# Designing a nanobody against a DUF4406 domain

The target is a bacterial DUF4406 domain-containing protein.

Target sequence: MKIYIAGKITKCLNFKAKFGAAEEKLCAEGHIVMNPAVLPGRFDFDDYMHICYAMIDVCDAVYFLDNWQDSRGAKLEMEYSIASGKMVLFEAMQAENLGNMMI

Starting nanobody, numbered sequentially along its chain: QVQLQESGGGLVQAGGSLRLSCAASGSLFSNDILGWYRQAPGKQRELVAAILPSGRTNYANSVKGRFTISRDNAANTVYLQMNSLKPEDTAVYYCNVLRRLSPNIIKIYWGQGTQVTVSS

The predicted pose of the binder on its target:
């Protein structure tokens, strides 16, 4: 599958390592990975959301890191993934609780 | 696999009521999350109402007190009762199912949509 990685970047000291580790795991499983952590810094929040929604559009699934609920951007990407009918994958076992976490 | 088909949309005057139905061709699972969304022209699709496996319901602030989501497991159907309709409620209404495939995986099924038009 083509998979976009969603998780906390802002105020996350090791975000490149977390996204990189997820990318390595998913690539080893035979997936094509879209990793937004490689984007240059210092753009506006809305710029990143616009770019990242386009990245999600071309993917089959979105893989949510265990810290995604602490990220405004990743929570918006969850809403976008649902609206776009993307398969939702979790690093942690969170599928049972998704309704409680969003609603 | 589940296929979803909405019905019950139409034209109604402001202050009126409509009841939307969403029939599933496959079985609805007890742990599915069921929702109604709407999309007005030029806007993003937004959550209107959801019903959790526990039976707990949640609503968008714009519809609280006016709309009620419910499910009938024997009929494989989810409903949206819409009362006190306003022109701002005009949209295509979609039902969906969030289905847990594993502790780590959710698959999302969408209906085809039904038009609701509220005239002033």
């Amino acid at each position: 599958m083509k998979i976009y990685i969603a998780g906390k970047i802002t105020k996350c000291l090791n975000f490149k390592a977390k996204f990189g580790a997820a990318e390595e795991k998913l690539c080893a499983e035979g997936h094509i990975v879209m990793n937004p952590a490689v984007l240059p810094g210092r753009f506006d929040f809305d710029d990143y959301m616009h770019i990242c929604y386009a990245m999600i559009d071309v993917c089959d699934a979105v893989y949510f890191l265990d810290n995604w609920q602490d990220s405004r951007g990743a929570k918006l990407e969850m809403e976008y993934s649902i609206a776009s009918g993307k398969m939702v994958l979790f690093e942690a076992m969170q599928a049972e609780n998704l309704g409680n976490m969003m609603i | 696999q589940v296929q979803l088909q909405e019905s019950g949309g139409g034209l109604v005057q402001a202050g009126g009521s409509l009841r939307l139905s969403c029939a599933a061709s496959g079985s609805l699972f007890s742990n599915d999350i069921l929702g109604w969304y709407r999309q007005a022209p030029g806007k993003q699709r937004e959550l209107v109402a959801a019903i959790l496996p526990s039976g707990r319901t949640n609503y968008a602030n714009s519809v609280k007190g006016r709309f009620t989501i419910s499910r009938d497991n024997a009929a494989n159907t989810v409903y949206l009762q819409m009362n006190s309709l306003k022109p701002e409620d005009t949209a295509v209404y979609y039902c969906n199912v969030l289905r847990r495939l594993s502790p780590n995986i959710i698959k999302i099924y969408w209906g085809q949509g039904t038009q609701v038009t509220v005239s002033s």

Every structure here is computed, and every verdict on binding comes from a predicted score for the interface, not from a measurement.

## CDR3 and its neighbors

The first variant, I105R, is far inferior to the starting design by the score. In CDR3, I105 rests against the target's M87 and L89, while the arginine version cannot be placed reliably. A long, charged side chain probably suits this greasy patch poorly.

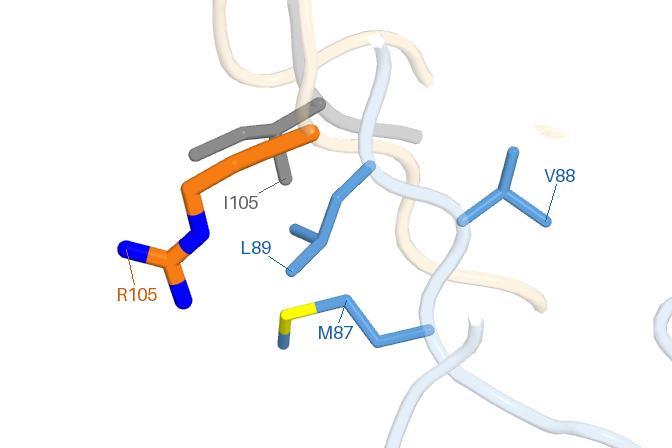
I105R laid onto the earlier pose near target M87, V88 and L89, with the old side chain gray, the new one orange and target residues blue. Only one of the repeated predictions is pictured each time, with dashes for its possible hydrogen bonds; the description keeps to bonds found in a majority of the models.

Combining F29I, N58D, R100K and I108T also gives a far inferior score. Beforehand, the nanobody's N58 meets target I103, R100 forms a salt bridge with target E96, and I108 covers target I82 and G85. F29 has no lasting contact. No dependable complex emerges, and no single change can be blamed.

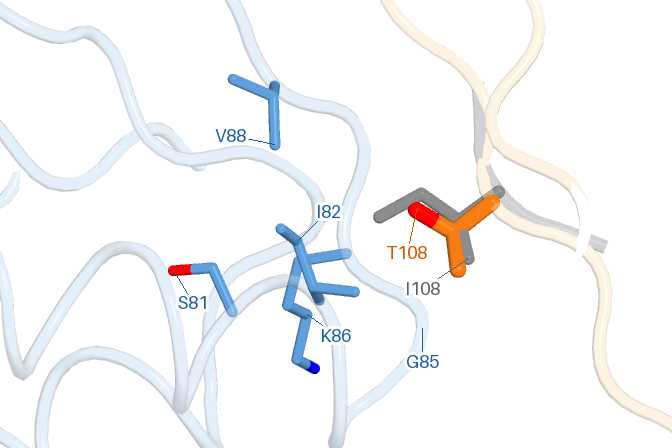
I108T beside target S81, I82, G85, K86 and V88.

By the score, A50L, I105V, I106V and I108L together are far inferior to the incumbent, still the starting design. A50 makes no regular contact, but I106 hydrogen-bonds backbone to backbone with target V88 and nestles against F90, A95 and L98. The new complex is uncertain. All four positions stay hydrophobic, so shape may matter too.

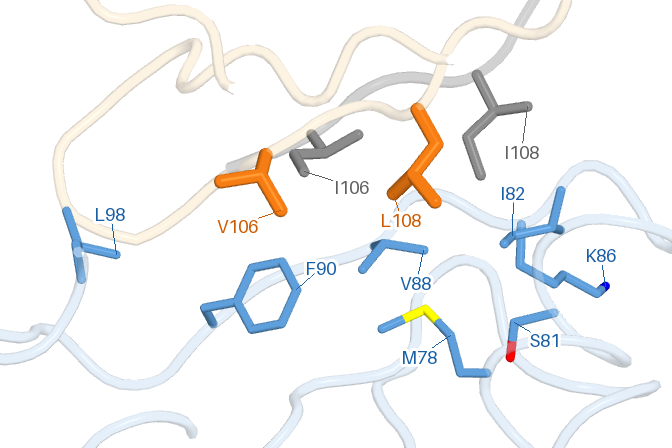
I106V and I108L near target M78, I82, V88, F90 and L98.

T57L, N58R, P103G and K107E make another far inferior variant. The nanobody's T57 and K107 contribute little contact, whereas P103 sits against target M93 and makes backbone hydrogen bonds with Q94 and A95. Glycine could loosen that turn, but without a trustworthy model this remains a guess.

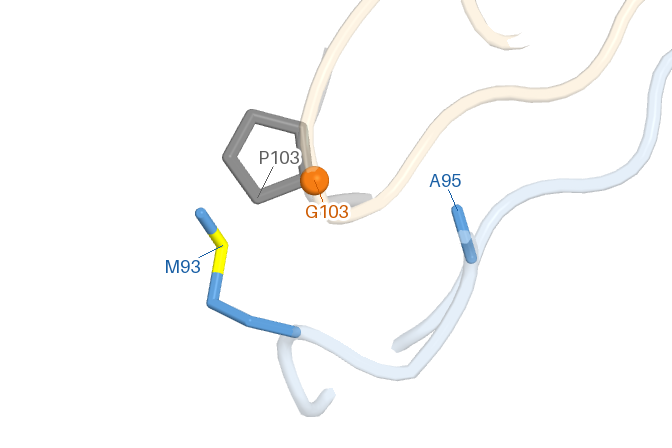
P103G next to target M93 and A95.

## CDR2 and the target's last residue

N58Y alone is far inferior by the score. The original asparagine, in CDR2, touches I103 at the very end of the target, and with tyrosine the prediction finds no convincing arrangement. A rigid aromatic ring may be hard to accommodate here.

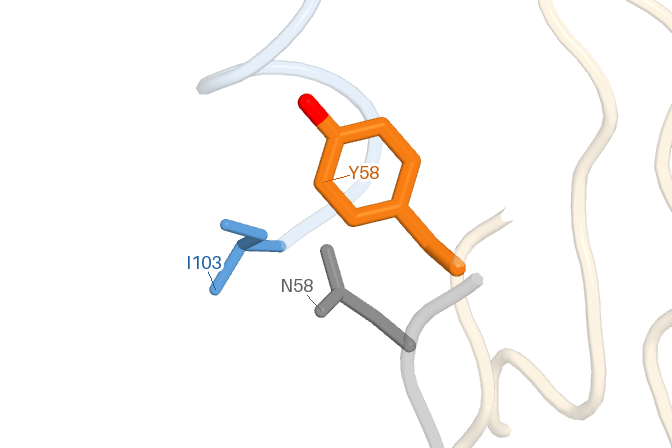
N58Y beside target I103.

## CDR3 along the target's strand

I105V scores about level with the incumbent and is not kept. Valine reaches the same target residues as isoleucine, M87 and L89. Both are branched and hydrophobic, which seems to be enough for this patch.

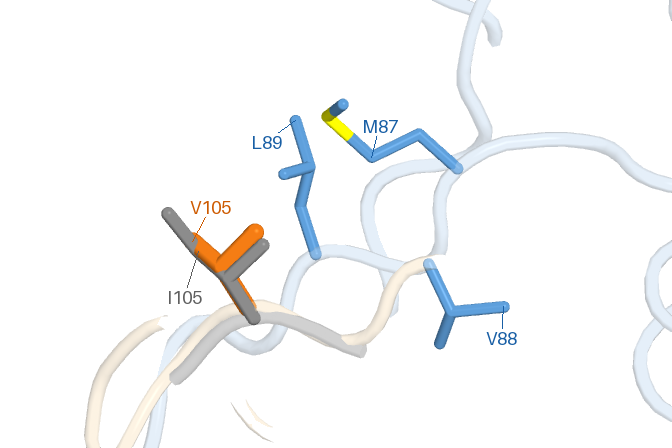
I105V against target M87, V88 and L89.

The pair N104Y and I108V is superior by the score and becomes the incumbent. Y104 keeps the backbone hydrogen bond to target F90, trading asparagine's additional bonds to the F90 and A92 backbone for broader contact across E91, A92 and M93. V108 still covers target I82 and G85. The ring is a plausible source of the gain, though the changes are not separated.

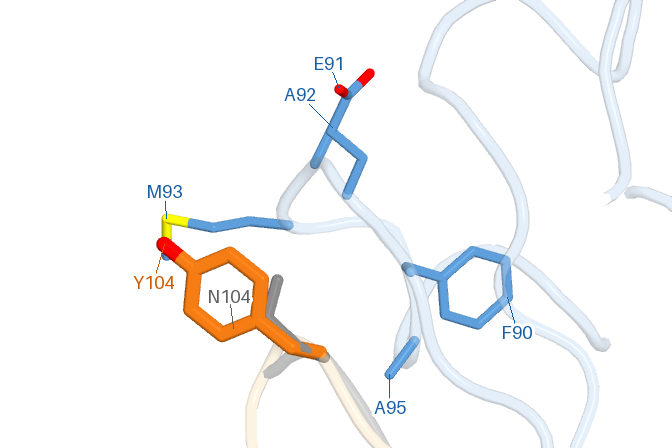
N104Y alongside target F90, E91, A92, M93 and A95.

With N58F, Y59F, L98F and I106Y, the score is far inferior. The nanobody's F58 still meets target I103, F59 loses a faint touch there, and F98 spreads from target I82 to V88 and L98. Y106 adds a hydrogen bond to the target's A95 backbone. However, R100 and P103 lose their contacts with A95, and V108 leaves G85, suggesting that the larger rings displace their neighbors.

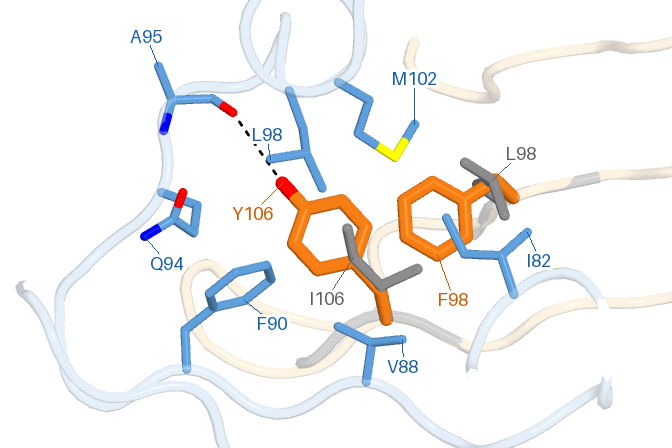
I106Y and L98F among target I82, V88, F90, Q94, A95, L98 and M102.

A variant carrying L52H, R56S, Y59Q and I106M is likewise far inferior. In CDR2, H52 gives up leucine's contact with target G99, and positions 56 and 59 lose their light touches. M106 keeps the backbone bond to target V88 but trades F90 and A95 for I82 and V88. R100 and P103 again lose A95, so the loop may be less well seated.

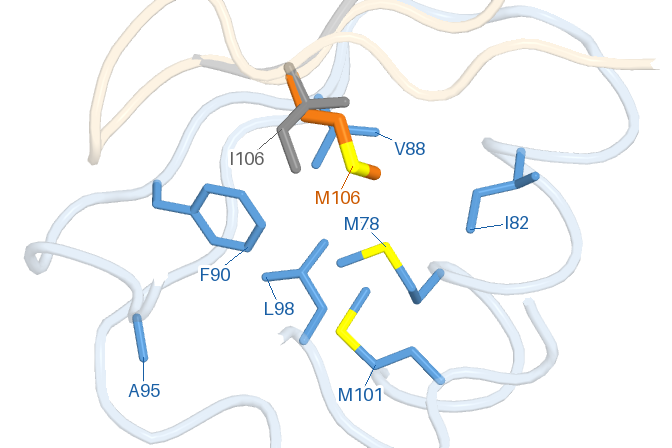
I106M near target I82, V88, F90, A95 and L98.

Y59I, R100Y, S102Y and I106W together score as far inferior to the incumbent. Y59 and S102 only graze the target beforehand, while R100 and I106 both lie against its A95. No reliable complex results. Three new rings in one loop could well crowd that spot.

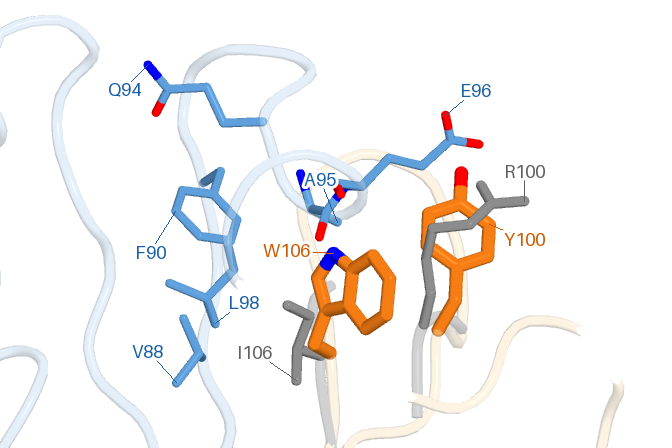
I106W and R100Y laid onto the earlier pose near target V88, F90, Q94, A95, E96 and L98.

The score puts Y59F with R100Y down as inferior. F59 brushes target I103 just as tyrosine does. Y100 stays against target A95 and hydrogen-bonds to its backbone, but loses arginine's contact and salt bridge with E96. These contacts alone do not establish whether the missing charge, the new ring or F59 is responsible.

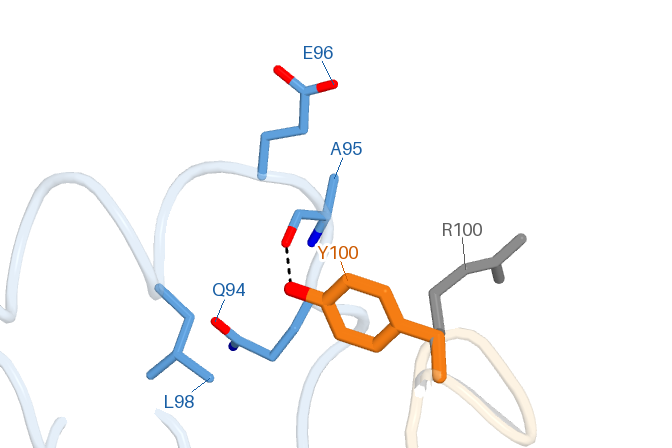
R100Y beside target Q94, A95, E96 and L98.

## The backbone pairing of CDR3

Changing R56Y, Y104V, I106Y and V108L at once gives an inferior score. Y56 loses a marginal contact with target N100, and the nanobody shifts. The backbone bond to target V88 passes from position 106 to L108, and the bond to F90 passes from 104 to Y106. V104 ends up by target K25, E29 and Y63. In effect, the pairing slips by two residues.

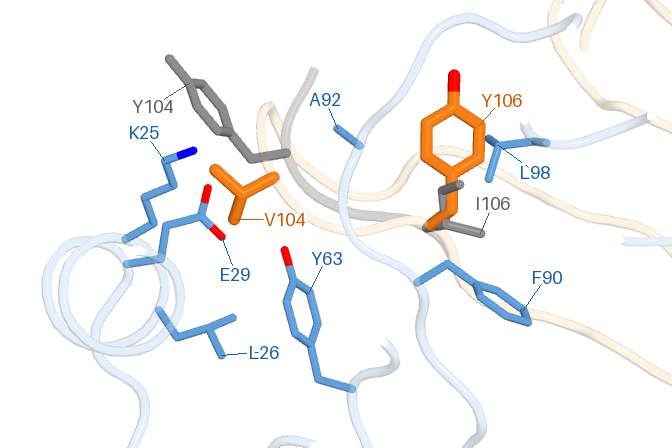
Y104V and I106Y, with the old binder laid onto the new pose, near target K25, E29, Y63, F90, A92 and L98.

L98F with Y104T is inferior too. The nanobody adopts a different pose, with F98 leaving target I82 for F90, L98, M101 and I103. T104 loses the bond to target F90 and instead hydrogen-bonds with E29, Y63 and A92. Both valine and threonine at 104 accompany a move, hinting that side chains branched near the backbone fit the original site poorly, though neither comes alone.

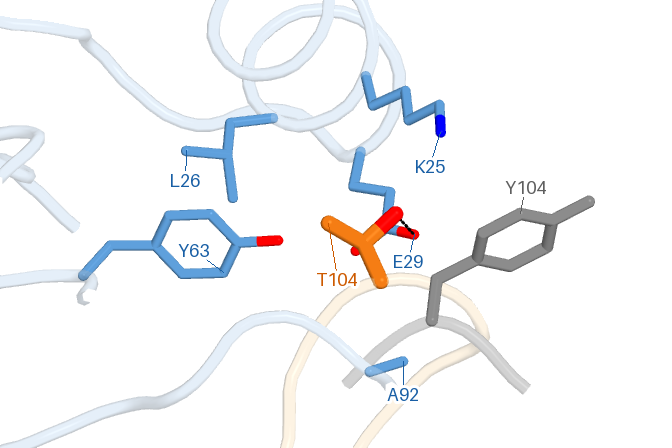
Y104T, with the old binder laid onto the new pose, near target K25, L26, E29, Y63 and A92.

Next come I33L, L52E, R100K and V108M, a set that is inferior by the score. L33, in CDR1, gains contact with target L98, but E52 only skims G99, and K100 does not keep the salt bridge to E96. The pose shifts, with M108 leaving target I82 and G85 to pair with the V88 backbone, much as L108 does in the slipped arrangement.

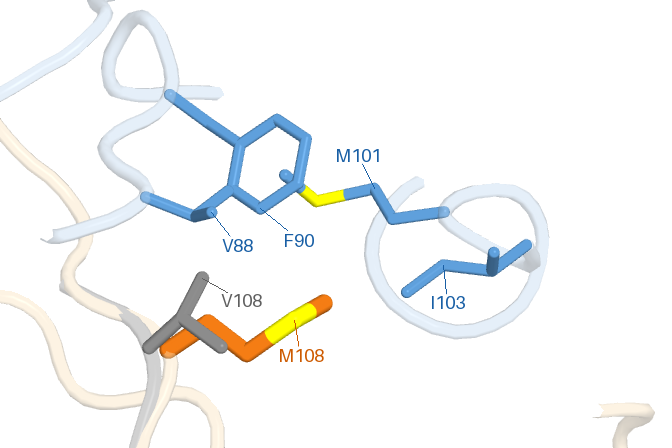
V108M, with the old binder laid onto the new pose, near target V88, F90, M101 and I103.

The double change I105F and I106W proves far inferior. The two isoleucines it replaces hold the target's strand, one against M87 and L89, the other against F90 and nearby A95 and L98. With aromatics in both places, the complex cannot be modelled with confidence, perhaps because they are too bulky to let the backbones meet.

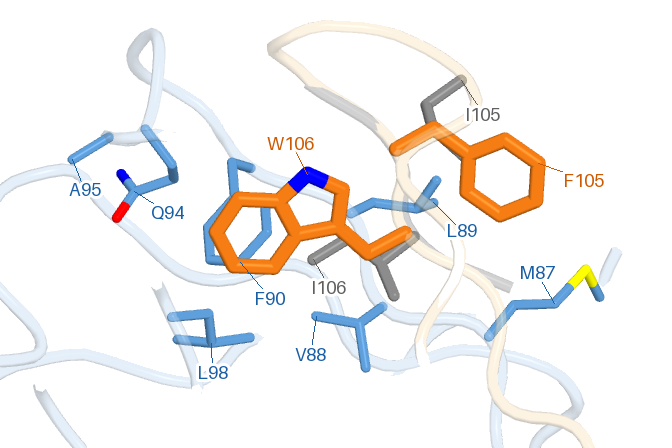
I106W and I105F by target M87, V88, L89, F90, A95 and L98.

## The target's final helix and tail

R100A is superior by the score and takes over as incumbent. Alanine keeps the contact with target A95 while giving up the salt bridge to E96. Elsewhere, the nanobody's I33 gains target L98, and I106 trades contact with F90 for V88. The salt bridge is evidently dispensable in the model. A small side chain may let the loop settle better, which would also fit the result with tyrosine.

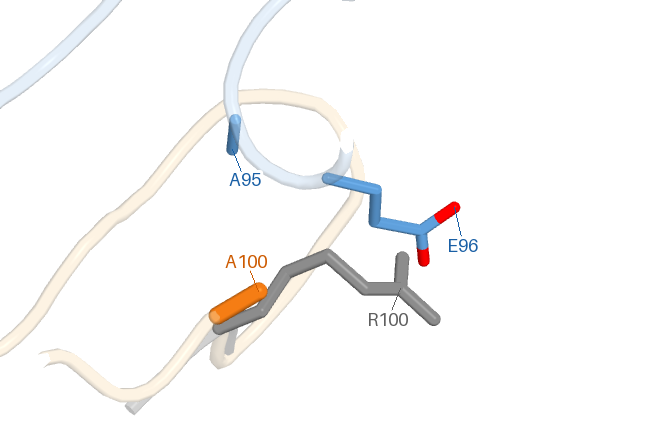
R100A next to target A95 and E96.

Adding L52I, S54D, N58R and V108S yields a superior score, and all four are carried forward. I52 keeps target G99 and adds I103, while D54 comes just within reach of N100. R58 forms a salt bridge with target E79 and a hydrogen bond to the M102 backbone. S108 leaves target I82 and G85, and W110 loses I82, but I33 gains M102 and framework Y37 gains A83.

Arginine's reach and charge could explain part of the gain. Yet N58R also appears in an earlier, far inferior variant, so any benefit appears to depend on the changes around it.

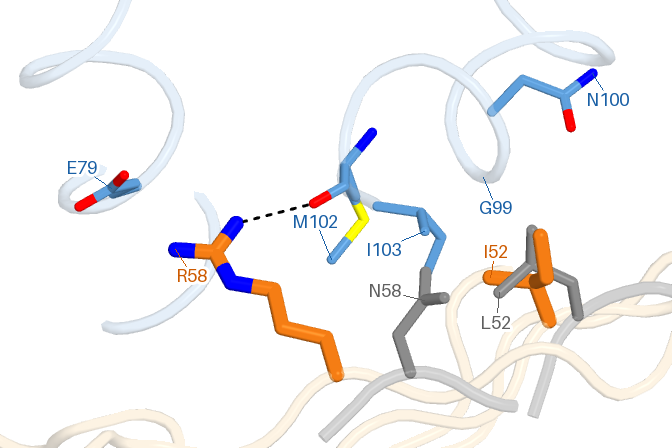
L52I and N58R near target E79, G99, N100, M102 and I103.

Against this incumbent, I52L, A100R, Y104N and S108I are far inferior by the score. Each restores a starting residue and much of its old contact: R100 meets target E96, though without a salt bridge, N104 regains its extra hydrogen bonds, and I108 covers I82 and G85. Meanwhile, L52 loses target I103, I33 loses G99 and M102, and Y37 loses A83. The recovered contacts apparently do not make up for those lost.

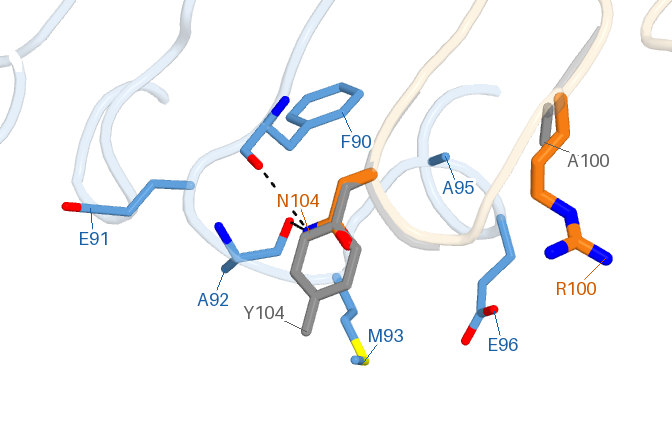
Y104N and A100R along target F90, E91, A92, M93, A95 and E96.

On its own, R56S scores as inferior to the incumbent. Serine loses arginine's hydrogen bond to target N100. In addition, R58 loses its salt bridge with E79, and I52 comes away from target I103. The long side chain at 56 may therefore help position CDR2 as a whole.

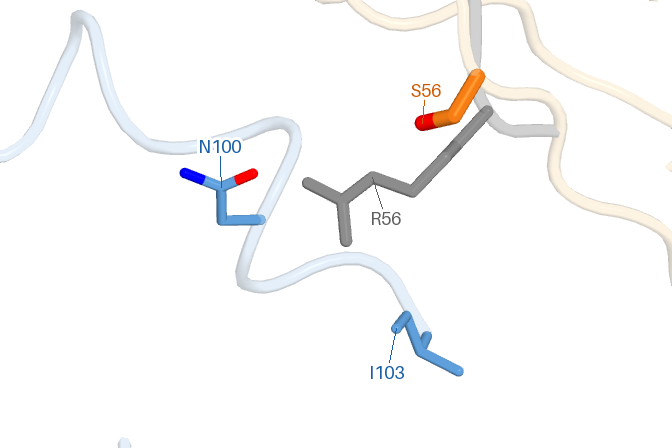
R56S near target N100 and I103.

## What the target wants

The best design carries L52I, S54D, N58R, R100A, N104Y and I108S. Its modelled interface is confident, and it is far superior to the start by the score.

Final sequence: QVQLQESGGGLVQAGGSLRLSCAASGSLFSNDILGWYRQAPGKQRELVAAIIPDGRTRYANSVKGRFTISRDNAANTVYLQMNSLKPEDTAVYYCNVLRALSPYIIKSYWGQGTQVTVSS

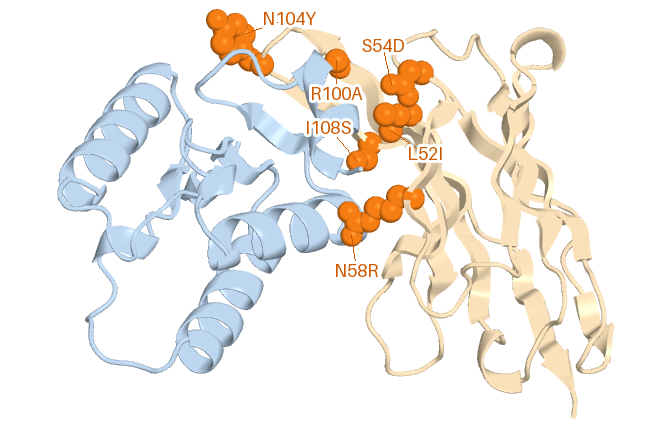
The final complex, with the target pale blue, the nanobody pale orange and side chains that differ from the start as orange spheres.

The predictions favor a CDR3 that pairs backbone to backbone with the target: P103 with Q94 and A95, Y104 with F90, and I106 with V88. They favor tyrosine at 104 across target E91 to M93, a compact, branched hydrophobe at 105 against M87 and L89, and isoleucine at 106. Every variant replacing I106 scores lower, although none changes it alone. At 100, alanine is preferred to an arginine that makes a salt bridge, and 108 can be small and polar.

Around CDR3, the predictions favor hydrophobic I33, I52 and L98 against the target's final helix and tail, with framework Y37 and W110 on target A83. They also favor two long polar arms in CDR2, R56 reaching target N100 and, in this final setting, R58 reaching E79 and the M102 backbone.

The clearest changes to avoid are arginine at 105, tyrosine at 58 and serine at 56, each of which lowers the predicted score alone. Combinations that put aromatics at 98, 100, 105 or 106 also fare poorly, as do those that move CDR3 out of its backbone pairing.